# Shaping a nanobody against a DUF5611 domain

An aspartate sits on a helix of our target, a DUF5611 domain-containing protein from Euryarchaeota, and the backbone of a nanobody loop gathers around it. Every structure and binding effect described here comes from computation, and none is an experimental observation.

The target sequence: MQEYKLKRGFKPETDRIHECLKEAFPSEIKEEDGKFVTSYGVLSKITVWIEGKKLAVDTESDTSMTDDELILDSNKRFRDFLYAATGYTAKERLKQAKKEVSK

The starting nanobody: EVQLLESGGGEVQPGGSLRLSCAASGFTLSRYVMSWYRQAPGKQREWVSVILPGGLTLYAESVKGRFTISRDNAKNTLYLQMSSLRAEDTAVYYCAKAENPINVDEEKSPGYWGQGTLVTVKP

Backbone model:
């Protein structure tokens, strides 16, 4: 499980996160215990929810997958989701993670 | 237990070549995204190269054309063939195993790291 900060103007609202997930992944989205659940490609389970003021994400992966094109596409869609939901690029999120660890 | 053991580092002259090895145990190397990273003195760790379970390879622009990532599945070993080495390639090189195959381009999120092997390119 990983928590992501939301950029200013990106509100911690479940309806907005649901739309972001729907835009990023072609798969059906289910709601379970106040969380949104879907899957795509190498990601056998993607669970997202709002935790306080942050986006929470949990993922499970199919380690038997060897279709490299699907692995790359799964990663691209996941990055696109995080960008849409958080407003931060992967590079910006990595910089934030480094700042947290260095404390 | 997952273990990654790097070797093959050493001192080399500019333009020289080295082959780094990473012996893996506790998992089947070919089923995971495997990477090389490096950390120069006083700098942050940076991604160098990746090999995916299906065999696709990707490289950082700074090493493209000079470095080749490969693996030997029978020996459960990852390699980095380095050629045309430059002073800026001096770093501790790390083998890394992903916990899962997502975020391939994320520089700091591999699940497991080796101890590192030092490569020094003489001025």
């Amino acid at each position: 499980m990983q928590e992501y900060k939301l950029k200013r103007g990106f509100k911690p609202e479940t309806d907005r996160i649901h739309e972001c997930l729907k835009e990023a992944f072609p798969s059906e989205i289910k709601e379970e215990d106040g969380k949104f659940v879907t899957s795509y490609g190498v990601l056998s389970k993607i669970t997202v929810w709002i935790e306080g003021k942050k986006l929470a994400v949990d993922t499970e992966s199919d380690t038997s997958m060897t279709d490299d094109e699907l692995i790359l596409d799964s990663n691209k869609r996941f990055r696109d989701f995080l960008y849409a939901a958080t407003g931060y690029t992967a590079k910006e999120r990595l910089k934030q993670a480094k700042k947290e660890v260095s404390k | 237990e997952v273990q990654l053991l790097e070797s093959g580092g050493g001192e080399v002259q500019p333009g020289g070549s080295l082959r780094l090895s990473c012996a893996a145990s506790g998992f089947t190397l070919s089923r995971y995204v495997m990477s090389w990273y490096r950390q120069a003195p006083g700098k942050q760790r940076e991604w160098v190269s990746v090999i995916l379970p299906g065999g696709l390879t990707l490289y950082a622009e700074s090493v493209k054309g000079r470095f080749t990532i490969s693996r030997d599945n029978a020996k459960n070993t990852l390699y980095l063939q380095m050629s045309s080495l430059r002073a800026e390639d001096t770093a501790v090189y790390y083998c890394a195993k992903a916990e899962n195959p997502i975020n391939v381009d994320e520089e700091k999120s591999p699940g497991y790291w080796g101890q590192g092997t030092l490569v020094t390119v003489k001025p």

Numbering runs sequentially along each chain, without an antibody scheme. The aspartate is target D68, hydrogen bonded to the backbone of the binder's CDR2 residues G54, G55 and L56. The binder's CDR3 meets the target around V42, L43, T59, N75 and F78. Each round mutates the best design so far, which we call the template.

## 1. Position 103

What does N103V do in the binder's CDR3? Predicted binding is about the same, so the template stays.

The asparagine rests against target F78 and makes a backbone hydrogen bond to target N75, whereas valine only grazes N75. Binder I102 gains contact with N75, while binder D105 loses its salt bridge to target R79. The gain may offset the losses, or these contacts may matter little.

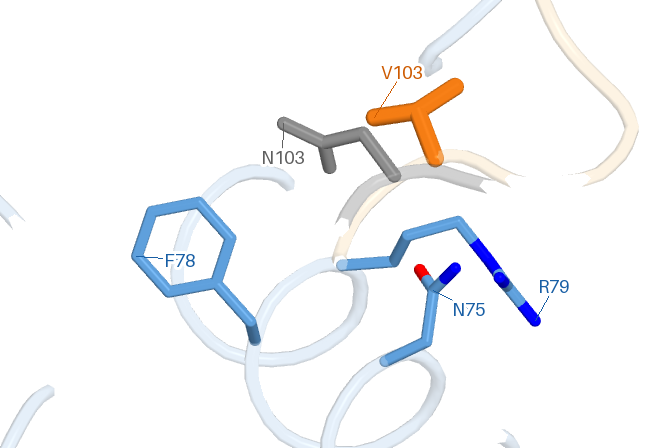
N103V near target N75, F78 and R79, with the old side chain gray, the new one orange and target residues blue. Each close-up shows one of several predicted models, with close polar atoms joined by dashes; the text goes by what most predictions agree on, which may be fewer bonds.

## 2. Positions 54, 56 and 101

What if G54K and L56I in CDR2 arrive together with P101L in CDR3? This design is predicted to bind more tightly and becomes the template.

Lysine keeps the backbone bond to target D68 and adds packing against target T66 and D68, placing a positive charge near an acidic stretch. Isoleucine repeats the old leucine's contacts. Binder L101 retains proline's contacts with target V42, S61 and N75, reaches T63, and adds a backbone bond to S61, plausibly through the amide hydrogen that proline lacks. Binder I102 also gains contact with target N75. No single mutation can take the credit.

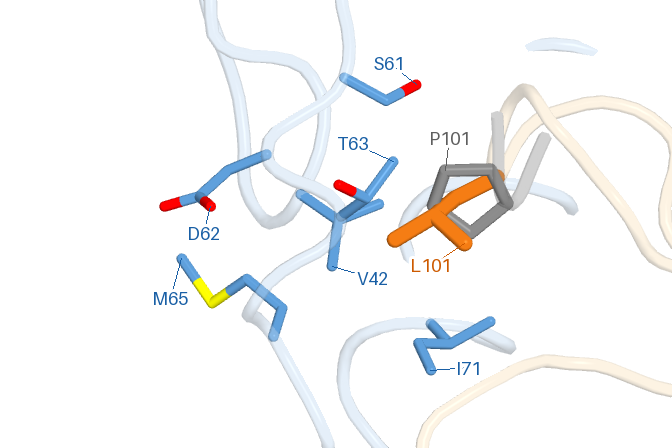
P101L among target V42, S61 and T63.

## 3. Position 52

How does a larger, aromatic side chain fare in CDR2, with L52Y? The variant is predicted to bind more weakly, and leucine stays.

Both residues lie against target D68, I71 and L72, and binder I102 picks up target S74. These contacts do not explain the decline, though a rigid, polar-tipped ring may fit less comfortably than leucine.

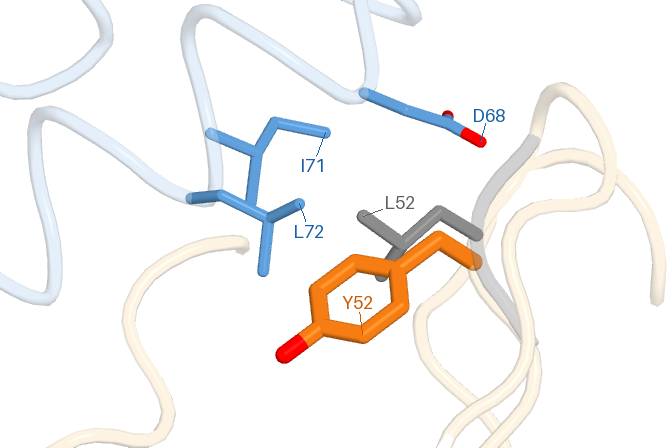
L52Y beside target D68, I71 and L72.

## 4. Position 102

What happens when I102T puts a hydroxyl into CDR3? Tighter binding is predicted, and the mutation joins the template.

Isoleucine touches target L43, N75 and F78. Threonine stays against F78 and forms a hydrogen bond to T59, on a target strand, while binder Y32 gains contact with target T63. The likely lesson is that this largely hydrophobic patch contains a polar partner, and threonine, with a methyl and a hydroxyl, can serve both.

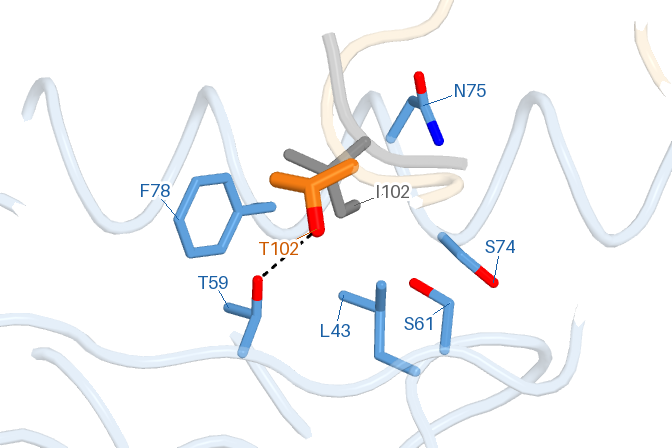
I102T among target L43, T59, N75 and F78.

## 5. Position 103

Suppose N103G removes a CDR3 side chain altogether: what follows? The prediction hardly moves, and the template keeps asparagine.

Glycine preserves the backbone bond to target N75 but gives up the contact with target F78, and neighboring binder V104 loses its own bond to N75. Together with the valine result, this suggests that the asparagine side chain contributes little.

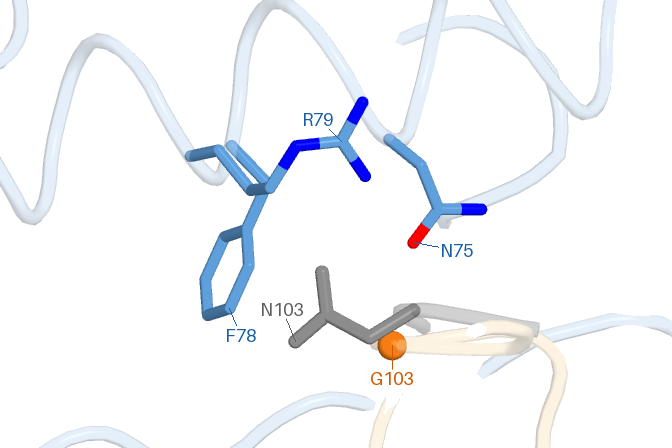
N103G near target N75, F78 and R79.

## 6. Position 110

What about P110V, farther along CDR3? The nanobody is predicted to bind more tightly, so valine is carried forward.

Neither residue has a lasting contact with the target. Elsewhere, binder Y32 loses its packing with target T63, and binder N100 loses a hydrogen bond to target T59. The contacts cannot account for the gain. Replacing proline might let the loop settle differently, but that is conjecture.

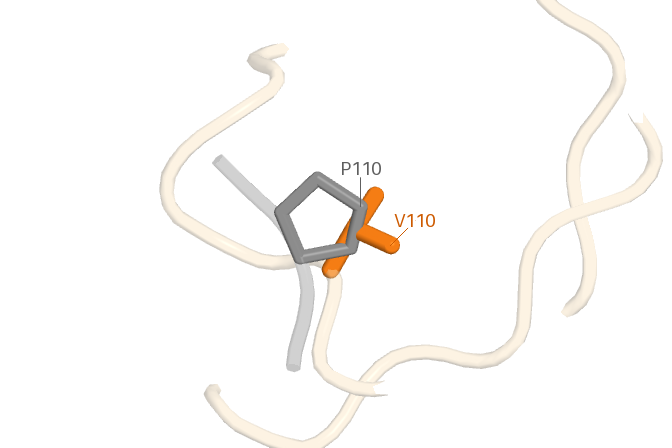
P110V, with no target residue close enough to be drawn.

## 7. Position 53

Does replacing a CDR2 proline, through P53Y, change anything? Predicted binding stays roughly level, and proline remains.

Tyrosine keeps proline's packing against target T66 and I71, hydrogen bonds to the backbone of target T63, and bonds through its own backbone to D68. Binder L58 now touches target L72, while binder V104 shifts its packing from target N75 to I71. Added hydrogen bonds need not help, perhaps because they replace bonds to water.

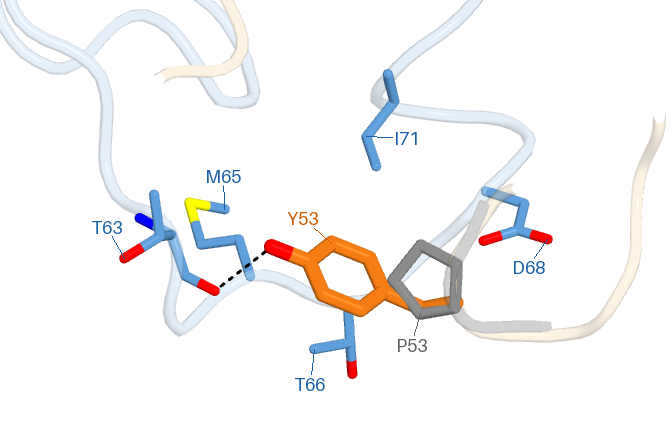
P53Y beside target T63, T66, D68 and I71.

## 8. Position 104

What does an extra carbon do in CDR3, with V104I? It makes no appreciable difference to predicted binding, and the template is unchanged.

Like valine, isoleucine leans on target N75 and bonds to it through the backbone. It also reaches target I71, as does binder L52, but this added hydrophobic contact apparently brings little.

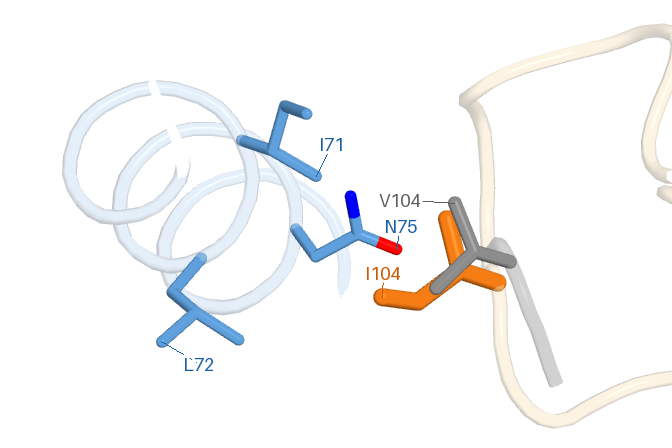
V104I near target I71, L72 and N75.

## 9. Positions 31, 52 and 104

How do R31Q, L52S and V104T fare together, one in each CDR? The combination is predicted to bind far more weakly and is dropped.

In the template, binder R31 only brushes target T63 and T66, L52 lies against target D68 and L72, and V104 engages target N75. The variant cannot be placed reliably on the target, so its contacts are unknown. Lost hydrophobic packing is a reasonable suspicion, but the mutations are not separated here.

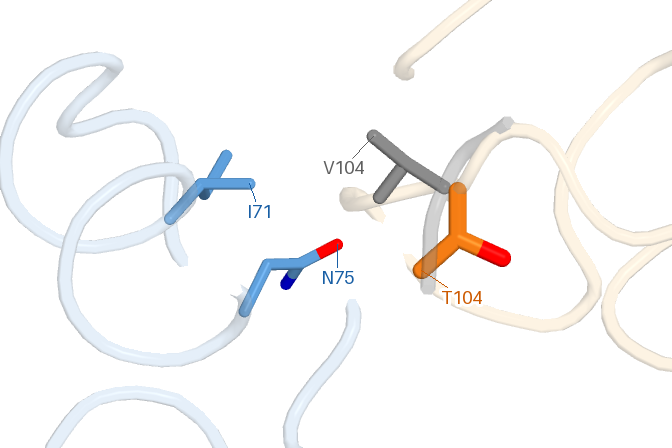
V104T laid onto the template's pose, near target I71 and N75.

## 10. Position 52

What if L52K alone brings a positive charge into CDR2? Much weaker binding is predicted, so leucine stays.

Leucine touches target D68, which might seem to invite a lysine, but it also lies against the hydrophobic target L72. With lysine, no trustworthy arrangement of the complex emerges. The position probably needs a nonpolar fit more than it needs a complementary charge.

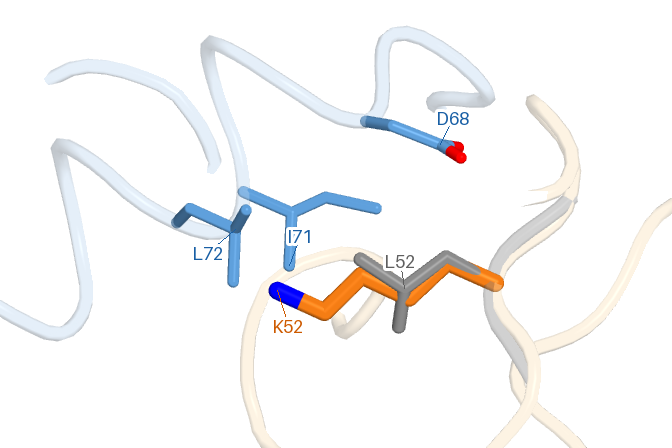
L52K laid onto the template's pose, beside target D68, I71 and L72.

## 11. Position 54

Does it matter which positive residue CDR2 carries, as in K54R? The two are predicted to bind about equally, and lysine is retained.

Arginine preserves the packing with target T66 and D68 and the backbone bond to D68. It adds contact with target D67 and a hydrogen bond to the T66 backbone. Either long, basic side chain seems to suit this acidic stretch.

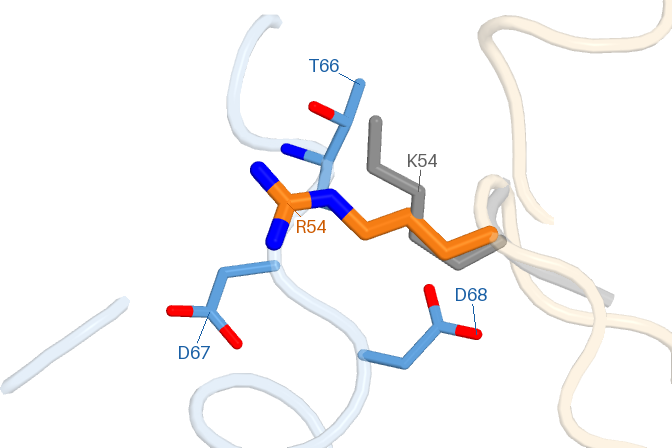
K54R beside target T66, D67 and D68.

## 12. Positions 52, 102 and 105

What happens when L52K is joined by T102N and D105Y in CDR3? This variant is predicted to bind far more weakly, and none of its mutations is kept.

The template's L52 covers target D68 and L72, its T102 bonds to target T59 beside L43 and F78, and its D105 by now has no lasting partner. The variant's placement is too uncertain to describe. Since L52K alone causes a large drop, we learn little about the other two mutations, except that they do not rescue it.

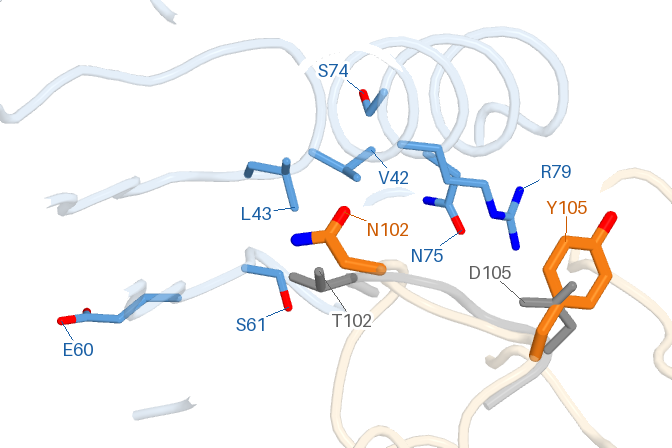
T102N and D105Y laid onto the template's pose, near target L43, S61, N75 and R79.

## 13. Position 54

What does a long but neutral side chain do in CDR2, with K54Q? Predicted binding weakens sharply, and the template keeps lysine.

Lysine lies along target T66 and D68, whereas the glutamine variant yields no dependable complex. Given that arginine is tolerated, positive charge probably matters in this template. The starting design does dock with glycine here, however, so charge may not be the whole explanation.

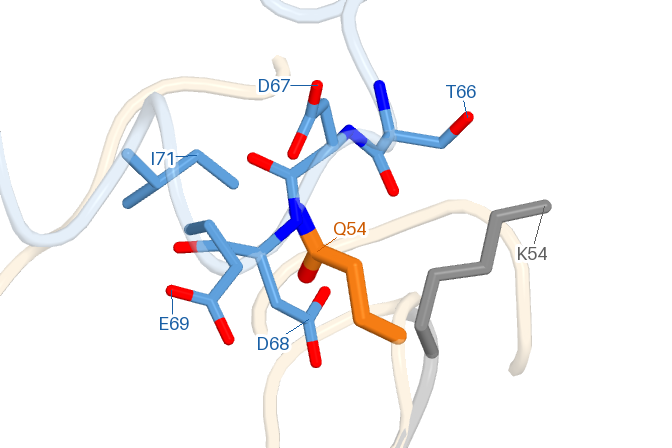
K54Q laid onto the template's pose, near target T66, D67, D68 and E69.

## 14. Position 55

What comes of giving the neighboring glycine a side chain, with G55N? Binding is predicted to be much the same, so glycine stays.

Both residues hydrogen bond to target D68 through the backbone, an interaction that needs no particular side chain as long as the loop holds its shape.

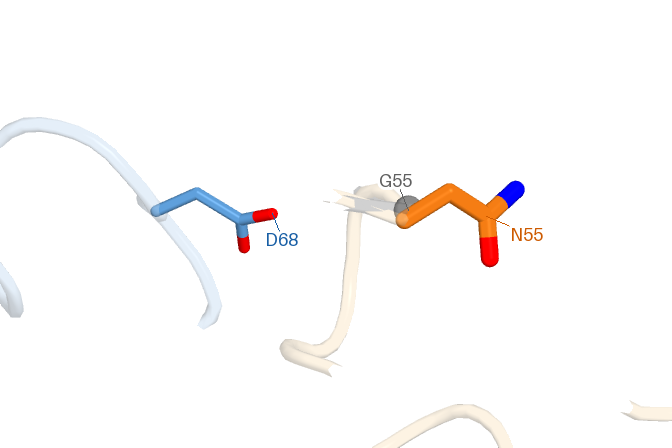
G55N beside target D68.

## 15. Position 55

And what about a positive charge there, with G55K? Again predicted binding is essentially unchanged, and the template stands.

Lysine makes the same backbone bond to target D68 as glycine and adds no salt bridge. A charge close to an acidic residue apparently offers little unless its side chain engages the target.

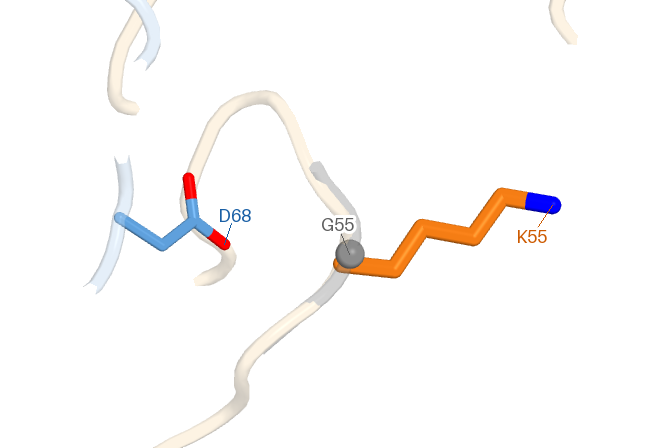
G55K beside target D68.

## 16. Position 101

How does CDR3 respond to a shorter side chain, with L101V? The variant is predicted to bind about as tightly as the template, which keeps leucine.

Valine gives up packing with target S61 and T63 but retains target V42 and the backbone bonds to S61 and N75. Those shared interactions may matter more than leucine's longer reach.

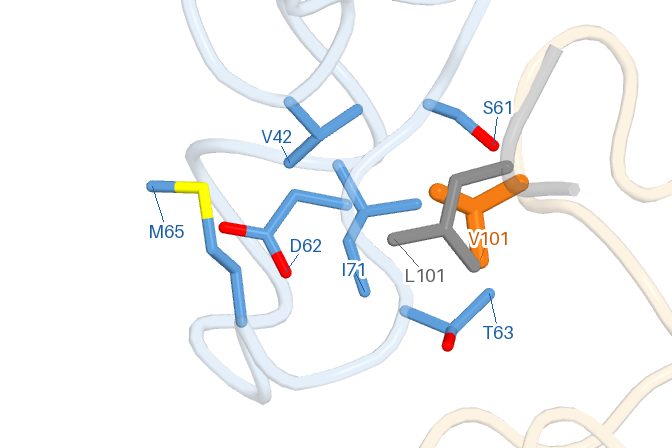
L101V among target V42, S61 and T63.

## 17. Position 52

What if L52N gives CDR2 a polar residue of roughly leucine's size? It is predicted to bind far more weakly and is set aside.

Leucine's contacts with target D68 and L72 give way to a complex that cannot be modelled with confidence. With tyrosine also weaker and lysine much weaker, the simplest inference is that this position prefers a nonpolar side chain of moderate size.

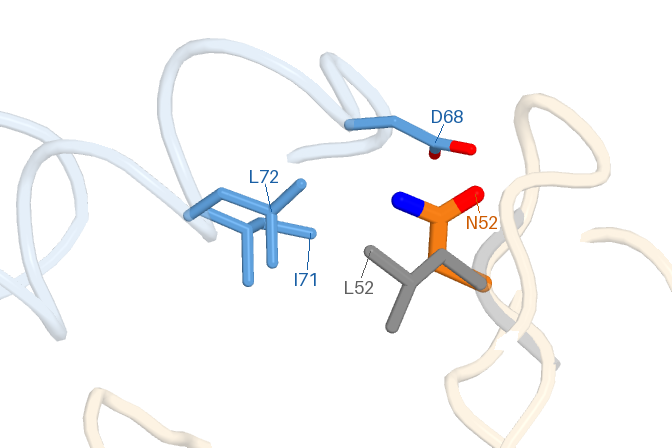
L52N laid onto the template's pose, beside target D68, I71 and L72.

## 18. Positions 31, 56 and 102

Where do R31N in CDR1, I56A in CDR2 and T102L in CDR3 lead? Together they are predicted to bind more weakly, so the template holds.

Binder residue 31 remains at the fringe. Alanine keeps the backbone bond to target D68 but no longer reaches target L72. Leucine 102 touches target L43, T59, N75 and F78 without threonine's hydrogen bond. Binder L101 also trades packing on target S61 for M65, and binder N103 leaves target F78. The missing hydroxyl and the shortened residue 56 are both plausible causes, though neither is isolated.

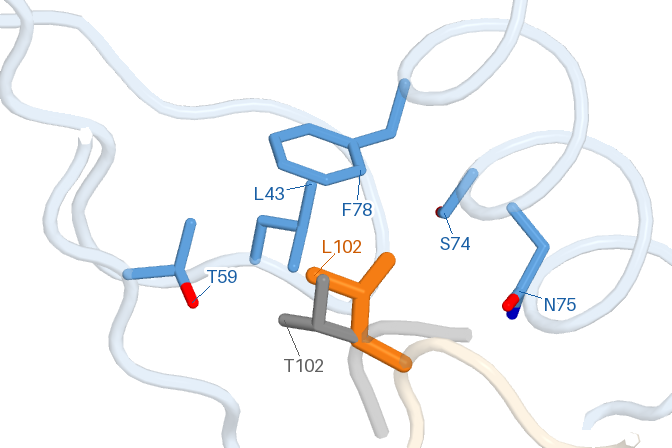
T102L among target L43, T59, N75 and F78.

## What does this target want?

The best design is the template from round 6, carrying G54K, L56I, P101L, I102T and P110V. It is predicted to bind far more tightly than the starting nanobody, with a confidently modelled interface.

Its sequence: EVQLLESGGGEVQPGGSLRLSCAASGFTLSRYVMSWYRQAPGKQREWVSVILPKGITLYAESVKGRFTISRDNAKNTLYLQMSSLRAEDTAVYYCAKAENLTNVDEEKSVGYWGQGTLVTVKP

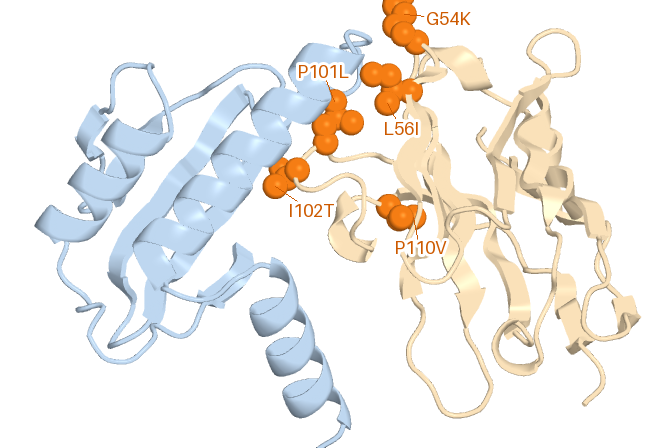
The final complex, with the target pale blue, the binder pale orange and the side chains that differ from the start as orange spheres.

In CDR2, the predictions favor a backbone that holds target D68 through binder positions 54 to 56. Around it they favor leucine at 52 and lysine or arginine at 54, with isoleucine at 56 covering target L72.

In CDR3, they favor an aliphatic residue at 101 against target V42, backbone bonds to target S61 and N75, and threonine at 102 to pair with target T59 beside L43 and F78. Valine is preferred to proline at 110, despite making no steady contact.

Binder positions 53, 55, 103 and 104 tolerate the substitutions tried without predicted benefit. The changes to avoid are a polar, charged or bulky aromatic residue at 52, glutamine in place of the positive charge at 54, and probably a purely hydrophobic residue at 102.